User: My target is the PUA domain of Saccharomyces cerevisiae translation machinery-associated protein 64: LPIVLTHGFVIEEHLFNGANLMISGSIPPFDPRCKIGTLCGIASKQAPETVLAIGIVELDLPSFDKVIGETGVAVKIIHHFN
My starting antibody Fv is: VH: EVQLVQSGAEVKKPGESLKISCKGSGYSFASSAIGWVRQMPGKGLEWMGIILPIDGRTRYSPSFQGQVTISADKSITTAYLQWSSLKASDTAMYYCAREVFTRNNVIQHWGQGTLVTVSS VL: DIVMTQTPLSSPVTLGQPASISCRSSQSLLRSDGRNYLYWLQQRPGQPPRLLIYEASKRASGVPDRFSGSGAGTDFTLKISRVEAEDVGVYYCMQSVRLPLTFGGGTKVEIK

Predicted complex (target, then binder):
């Protein structure tokens, strides 16, 4: 299962409240498998082995090397482990 | 009630430095980034760049890269726009705007603007 | 950079009558997620810009329903069904598909 990293505050303040993961809140580099439609896990950068949510990739994440200022849903969250 | 409060109008001479501020309140510091937009007298809007205040990451429009510096002090939720040497062509209104992470609602909240006048 | 072209430059209108503003982009604003990354902003005289429409057709919070957005890809329209005095100002389209964010040149709506 490819893992998409984000910040802990994004998980706790946004994802656990039902929001999707936006590209600007994601942390590159991205796993090459993270193409549109791929099932992925979400983890914080500090604890990358602890999957806290599961979702479907909605942007071609490997094409992004920088995310600040970008818009769009990176991952549509289908389940979170809160 | 989200508010972005900018520093007051400035009258400067060419060659002087300047740093203007944008203080956010009424929201979680972690919930957004701050962008800067220029509006020259009688003209339209131009995006200058953006900062994520929590970690200081920036991205600039190519037109403004190297012309200004965007920074932030995360302890007081304040972003800054800064010139080392002003030119008369920098005379403009400068807005800060909040970009929200929750959906595609970029530039949802705007500061009141800071008028910068640069003349000899 | 994506070029945004607005027409008309000026739209004088009689109170209570409709206004229509066009925005054309040099590249498609439709992403693979099916969304159009097109925004409409209103700037009343002496005020900062205000977000009216996002995703081409979705009204921002507090925006009256007389404002509507439509279009897809490269051609977009903002309509005001019945112009009121408070609608005087300059309207801008904006895209967020690709940095830098770019704006149209503006359309001035005024009462004749």
């Amino acid at each position: 299962l490819p893992i998409v990293l984000t910040h802990g505050f994004v998980i706790e303040e946004h994802l656990f409240n039902g929001a999707n993961l936006m590209i600007s809140g994601s942390i590159p580099p991205f796993d090459p498998r993270c193409k549109i439609g791929t099932l992925c896990g979400i983890a914080s950068k500090q604890a990358p082995e602890t999957v806290l949510a599961i979702g479907i990739v909605e942007l071609d994440l490997p094409s992004f090397d920088k995310v600040i200022g970008e818009t769009g849903v990176a991952v549509k969250i289908i389940h979170h482990f809160n | 009630e989200v508010q972005l409060v900018q520093s007051g109008a400035e009258v400067k001479k060419p060659g002087e430095s300047l740093k203007i501020s944008c203080k956010g309140s009424g929201y979680s510091f972690a919930s957004s980034a701050i962008g800067w937009v220029r509006q020259m007298p009688g003209k339209g809007l131009e995006w200058m760049g953006i900062i994520l205040p929590i970690d200081g990451r920036t991205r600039y429009s190519p037109s403004f890269q190297g012309q200004v510096t965007i920074s932030a002090d995360k302890s007081i939720t304040t972003a800054y726009l800064q010139w080392s040497s002003l030119k008369a062509s920098d005379t403009a209104m400068y807005y800060c705007a909040r970009e929200v992470f929750t959906r595609n609602n970029v530039i949802q909240h705007w500061g009141q603007g800071t008028l910068v006048t640069v003349s000899s | 950079d994506i070029v945004m072209t607005q027409t008309p430059l000026s739209s004088p209108v009689t109170l209570g009558q409709p206004a229509s503003i066009s925005c054309r982009s040099s590249q498609s604003l439709l992403r693979s997620d099916g969304r159009n990354y097109l925004y409409w902003l209103q700037q009343r005289p002496g005020q900062p810009p205000r977000l009216l429409i996002y995703e081409a057709s979705k009204r921002a919070s507090g925006v009256p329903d007389r404002f509507s957005g439509s279009g897809a890809g490269t051609d977009f329209t903002l309509k005001i069904s019945r112009v009121e005095a408070e609608d005087v100002g300059v309207y801008y389209c904006m895209q967020s598909v690709r940095l830098p964010l770019t704006f149209g040149g503006g359309t001035k709506v005024e009462i004749k």
How does it sit?

Advisor: All structures and binding changes here are computed, not measured. Numbering runs sequentially along each chain; binder residues carry VH or VL, and unprefixed residues are the target's.

VH loops cover helical residues F9, E13 and H14. Both chains hold the loop from I68 to G72, where VH R59 and VL R31 form salt bridges with E70, and VL Y37 and VL S96 meet T71.

User: VH S31 only grazes H14. Does VH S31->H strengthen binding?

Advisor: Yes, predicted binding strengthens. Histidine lies against F9 and E13 and hydrogen-bonds to E13, probably filling space serine cannot reach. This mutant becomes the parent sequence.

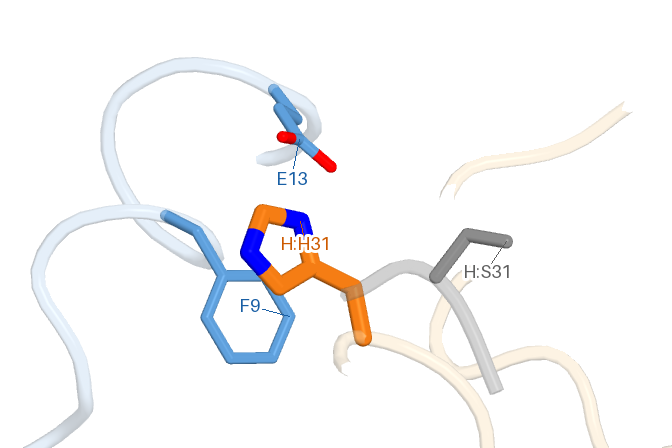
VH S31->H beside F9 and E13, with the old side chain gray, the new one orange and target residues blue. In every panel, a dashed line is a polar contact in that particular model; the text goes by what most predictions agree on, which may be fewer bonds.

User: VH I50 contacts I68 and G69, and VH F101 contacts F9, S24 and G25. With VH I50->H + VH F101->I, should we expect improvement?

Advisor: No, expect a steep decline. No reliable pose emerges. Disrupted hydrophobic packing is plausible, but neither mutation can be singled out.

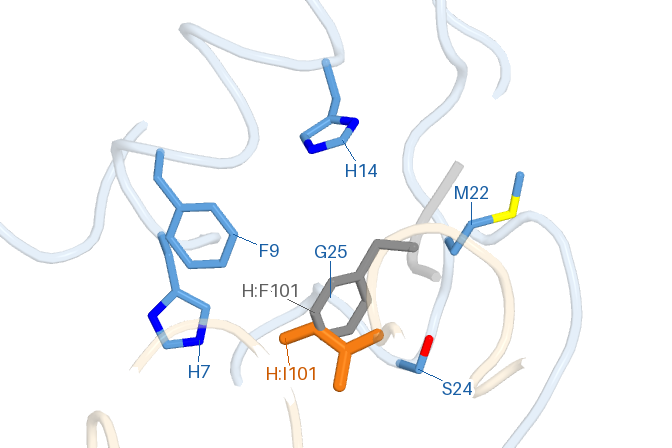
VH F101->I near F9, S24 and G25.

User: VL Y37 rests on T71 and G72. Is VL Y37->L a gain or a loss?

Advisor: A large predicted loss, with no dependable placement of the binder. Branched leucine may be a poor substitute for a flat ring against this loop.

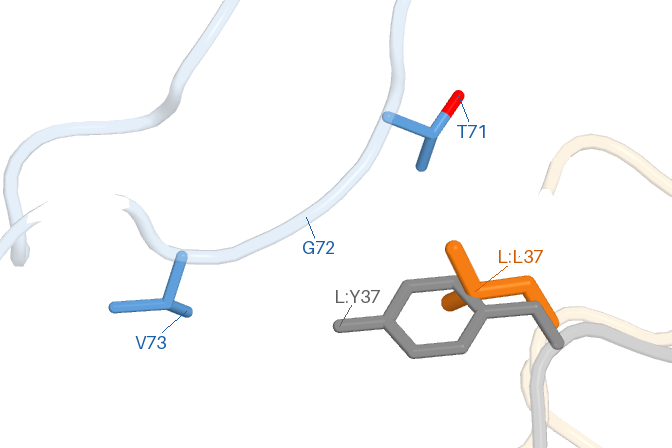
VL Y37->L near T71, G72 and V73.

User: VH S28 has no stable contact in the parent sequence. Does VH S28->K damage the interface?

Advisor: No, it is predicted to benefit binding. Lysine forms a salt bridge with E13, suggesting that its reach and charge suit this acidic spot. The mutation is kept.

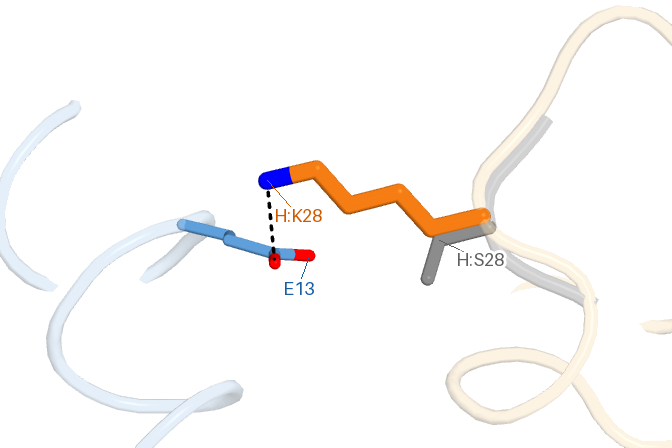
VH S28->K beside E13.

User: VH H31 contacts F9 and E13, VH I54 touches F9, and VL S96 hydrogen-bonds to T71. Would VH H31->L + VH I54->W + VL S96->T leave binding unaffected?

Advisor: No, predicted binding drops sharply. Both new VH residues touch F9, but VH L31 loses E13, and VL T96 loses the side-chain hydrogen bond to T71. These missing polar contacts may share the blame.

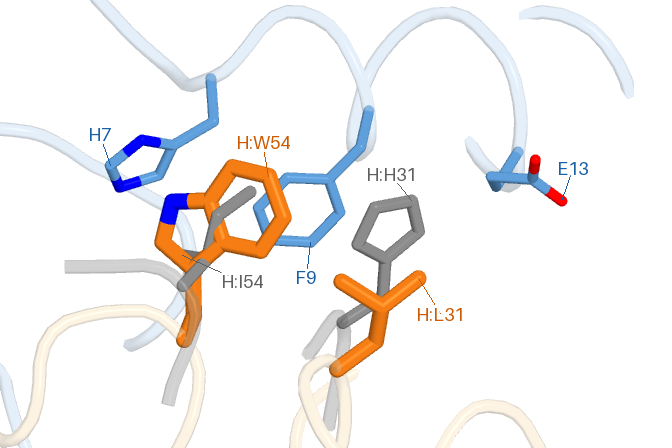
VH H31->L + VH I54->W near H7, F9 and E13.

User: VH I50 sits against I68 and G69, while VL Y39 skims T71. Would ordering VH I50->E + VL Y39->T give me a better binder?

Advisor: No, a far worse one is predicted, without a trustworthy pose. Burying a charge beside I68 could be costly, though removing the tyrosine may also matter.

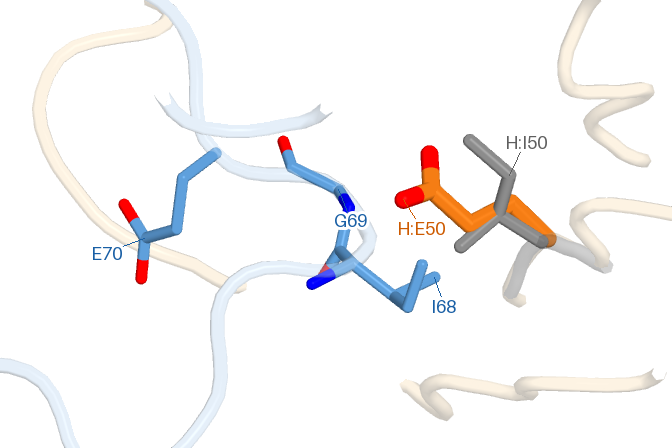
VH I50->E near I68, G69 and E70.

User: VL S96 bonds to T71 through both backbone and side chain. Does VL S96->N strengthen binding?

Advisor: No, predicted binding stays about the same. Of those bonds, only the backbone one survives, but new ones from VH N105 and VL R31 to the same loop may compensate. The parent sequence stands.

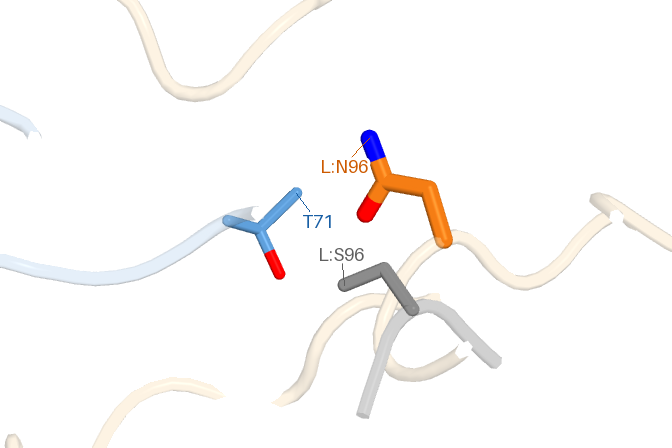
VL S96->N beside T71.

User: VH H31 contacts F9 and E13, VH R57 bonds to H7, and VH F101 meets F9, S24 and G25. Should we expect improvement from VH H31->R + VH R57->N + VH F101->Y?

Advisor: Yes, improvement is expected, and all three carry forward. VH R31 forms a salt bridge with E13, while VH N57 just brushes I68. VH Y101 nestles against V10, H14 and M22 and hydrogen-bonds to the N20 and M22 backbones. Its hydroxyl plausibly anchors the ring, although its contribution is not isolated.

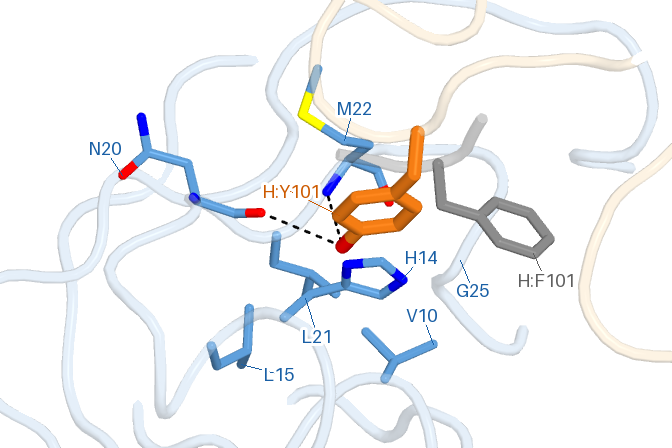
VH F101->Y among V10, H14, N20 and M22.

User: VL Y37 now rests on G72. Is VL Y37->F a gain or a loss?

Advisor: A loss, by prediction. Phenylalanine touches both T71 and G72, so the contacts do not explain why removing the hydroxyl hurts.

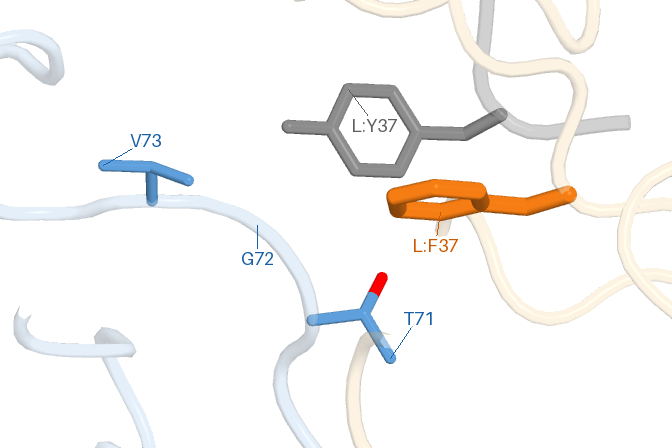
VL Y37->F near T71, G72 and V73.

User: VL R31 pairs with E70 and bonds to the T71 backbone. Does VL R31->Y damage the interface?

Advisor: No, modelled binding holds. Tyrosine keeps the backbone bond and lies against L59, T71 and G72, perhaps offsetting the lost salt bridge. It is not adopted.

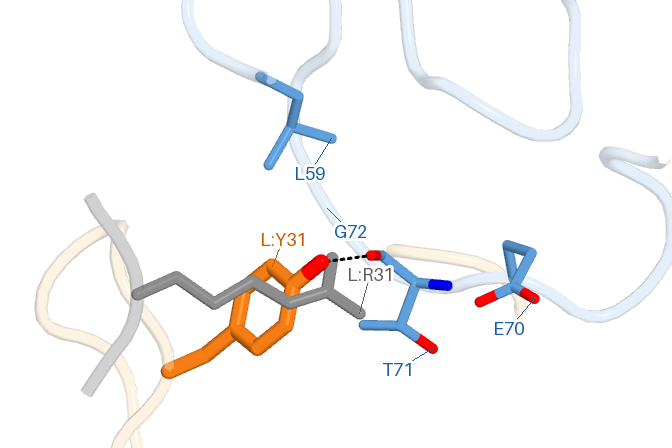
VL R31->Y among L59, E70, T71 and G72.

User: VH T58 grazes I68, VH R59 holds I68 and E70, and VL S32 bonds to the E58 backbone. Would VH T58->M + VH R59->F + VL S32->H leave binding unaffected?

Advisor: No, computed binding drops. Both new VH residues contact K66, and VL H32 reaches I36 and E58. That apparently fails to replace the arginine's salt bridge to E70 and hydrogen bond to the I68 backbone.

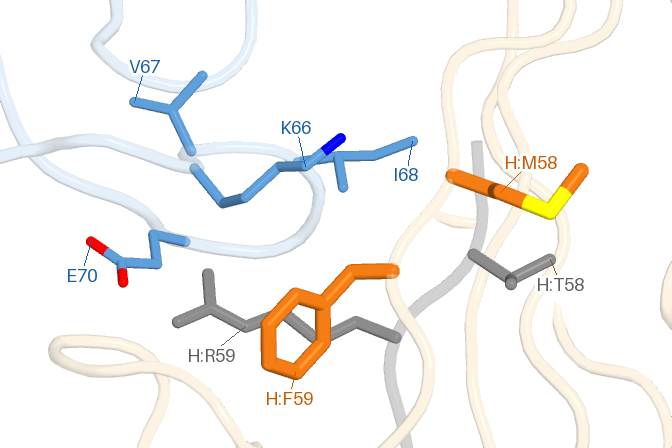
VH T58->M + VH R59->F near K66, I68 and E70.

User: VH I50 contacts I68 and G69, VL R35 pairs with E58, and VL S96 bonds to T71. Would ordering VH I50->N + VL R35->K + VL S96->R give me a better binder?

Advisor: No, a worse one is expected. VH N50 retains only I68, VL K35 loses the salt bridge, and VL R96 loses its backbone bond to T71. VH Y101 also sheds contacts, so the cost may be spread widely.

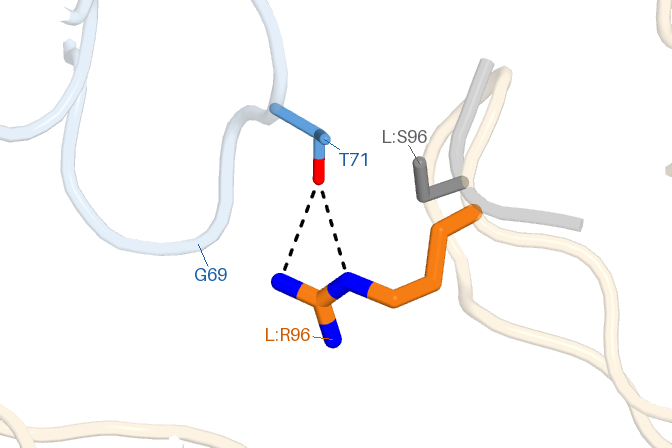
VL S96->R near G69 and T71.

User: VH A33 skims I68, VH L52 skims H7 and I68, and VH R59 holds I68 and E70. Does VH A33->F + VH L52->W + VH R59->W strengthen binding?

Advisor: No, predicted binding gets much weaker. The rings find packing partners, including S24, F9 and K66, but the arginine's polar bonds vanish and VH Y101 loses N20. Added bulk seems a poor trade for those bonds.

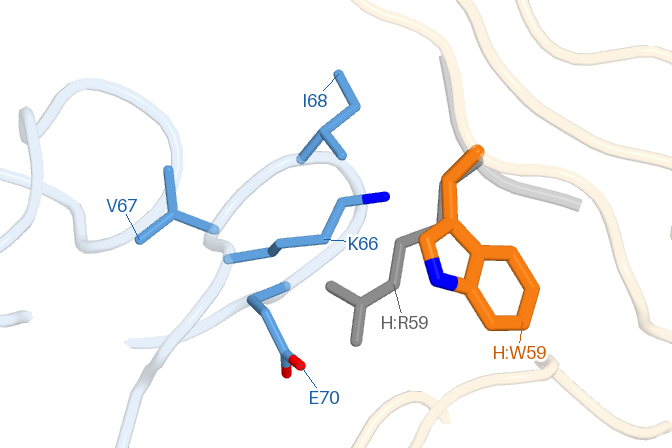
VH R59->W near K66, I68 and E70.

User: VH R31 touches F9 and pairs with E13, while VL L99 contacts G69 and E70. Should we expect improvement from VH R31->H + VL L99->Y?

Advisor: Yes, improvement is expected, and both join the parent sequence. VH H31 again lies against F9 and E13 and hydrogen-bonds to E13, while VL Y99 covers G69. A flat ring may suit that glycine, but either mutation could drive the gain.

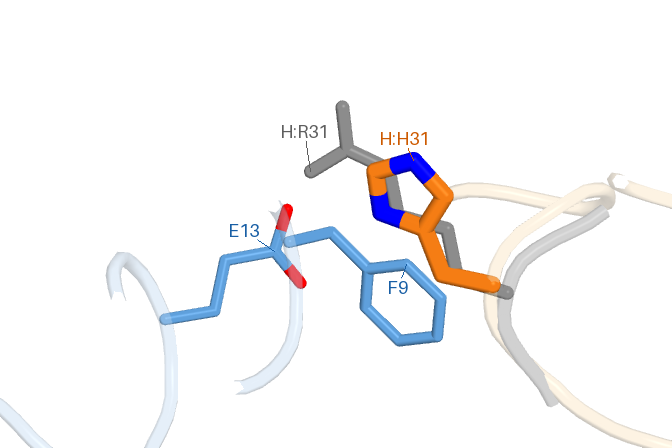
VH R31->H beside F9 and E13.

User: VH N57 touches I68, VH N105 contacts S24 and T71, and VL R31 holds E70 and T71. Is VH N57->R + VH N105->K + VL R31->Y a gain or a loss?

Advisor: A predicted loss. VH R57 keeps I68, VH K105 bonds to G69 and T71, and VL Y31 meets T71 and G72. However, the binder shifts and VH I50 leaves I68 and G69, which may outweigh the new bonds.

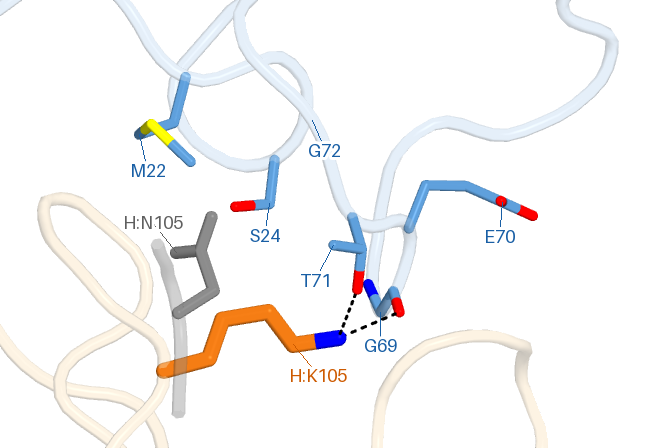
VH N105->K near S24, G69 and T71.

User: VH K28 pairs with E13, and VL Y37 covers T71 and G72. Does VH K28->L + VL Y37->Q damage the interface?

Advisor: Yes, modelled binding suffers. Leucine hardly reaches E13, and glutamine trades ring packing for a hydrogen bond to T71. Earlier single mutants suggest both losses could matter.

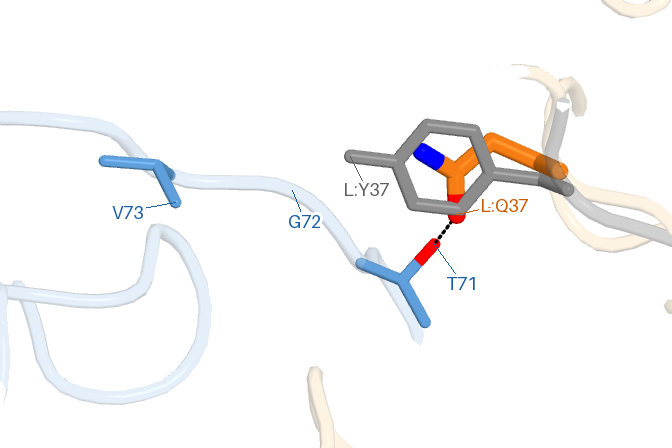
VL Y37->Q near T71, G72 and V73.

User: VL R31 still engages E70 and the T71 backbone. Would VL R31->K leave binding unaffected?

Advisor: Yes, essentially unaffected in the prediction. Lysine keeps the backbone bond without the salt bridge, again suggesting that this bridge is dispensable. The parent sequence stays.

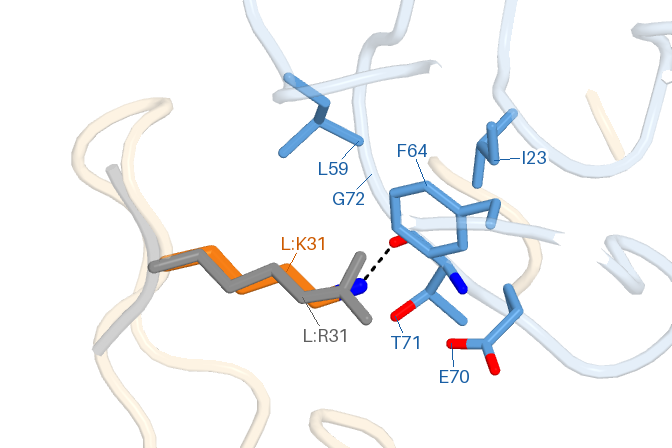
VL R31->K near L59, E70 and T71.

User: VH D55 leans on H7. Would ordering VH D55->A give me a better binder?

Advisor: No, an equivalent one is predicted, so it is not kept. Alanine scarcely reaches H7, implying that this contact adds little.

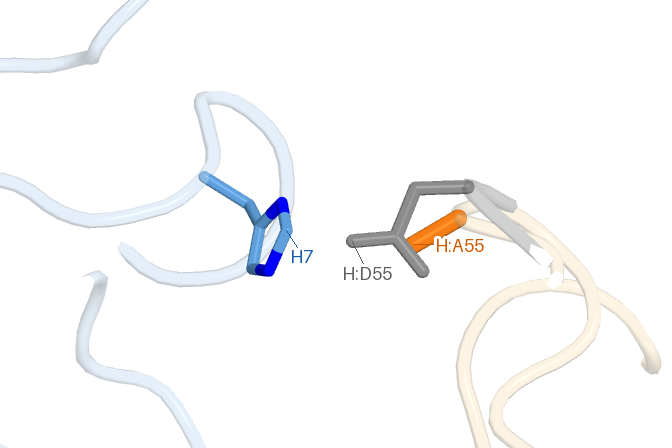
VH D55->A beside H7.

User: Which design comes out best, and what does this target want?

Advisor: The best carries VH S28->K + VH S31->H + VH R57->N + VH F101->Y + VL L99->Y and is predicted to bind far better than the start: VH: EVQLVQSGAEVKKPGESLKISCKGSGYKFAHSAIGWVRQMPGKGLEWMGIILPIDGNTRYSPSFQGQVTISADKSITTAYLQWSSLKASDTAMYYCAREVYTRNNVIQHWGQGTLVTVSS VL: DIVMTQTPLSSPVTLGQPASISCRSSQSLLRSDGRNYLYWLQQRPGQPPRLLIYEASKRASGVPDRFSGSGAGTDFTLKISRVEAEDVGVYYCMQSVRYPLTFGGGTKVEIK

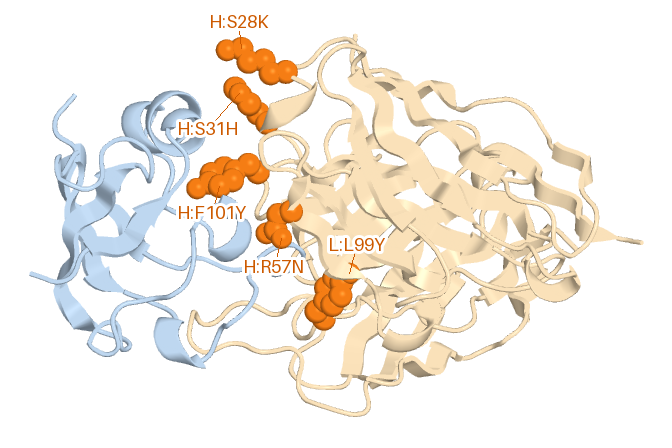
The final complex, with the target pale blue, the binder pale orange and side chains differing from the start as orange spheres.

At the helix, the predictions favor lysine at VH 28 to pair with E13 and histidine at VH 31 to span F9 and E13, each supported by a single mutant. They also favor tyrosine at VH 101, bonding to the N20 and M22 backbones, and at VL 99 over G69, though only as parts of combinations.

Along the I68 to G72 loop, they favor tyrosine at VL 37, where even phenylalanine falls short. Combined mutants suggest keeping hydrophobic VH I50 and charged VH R59. There is more freedom at VL 31, where lysine and tyrosine preserve the T71 backbone bond, while VL 96 accepts asparagine and VH 55 accepts alanine. The predictions argue against combinations that put polar residues at VH 50, replace VH R59 with an aromatic ring, or give up contacts with E13.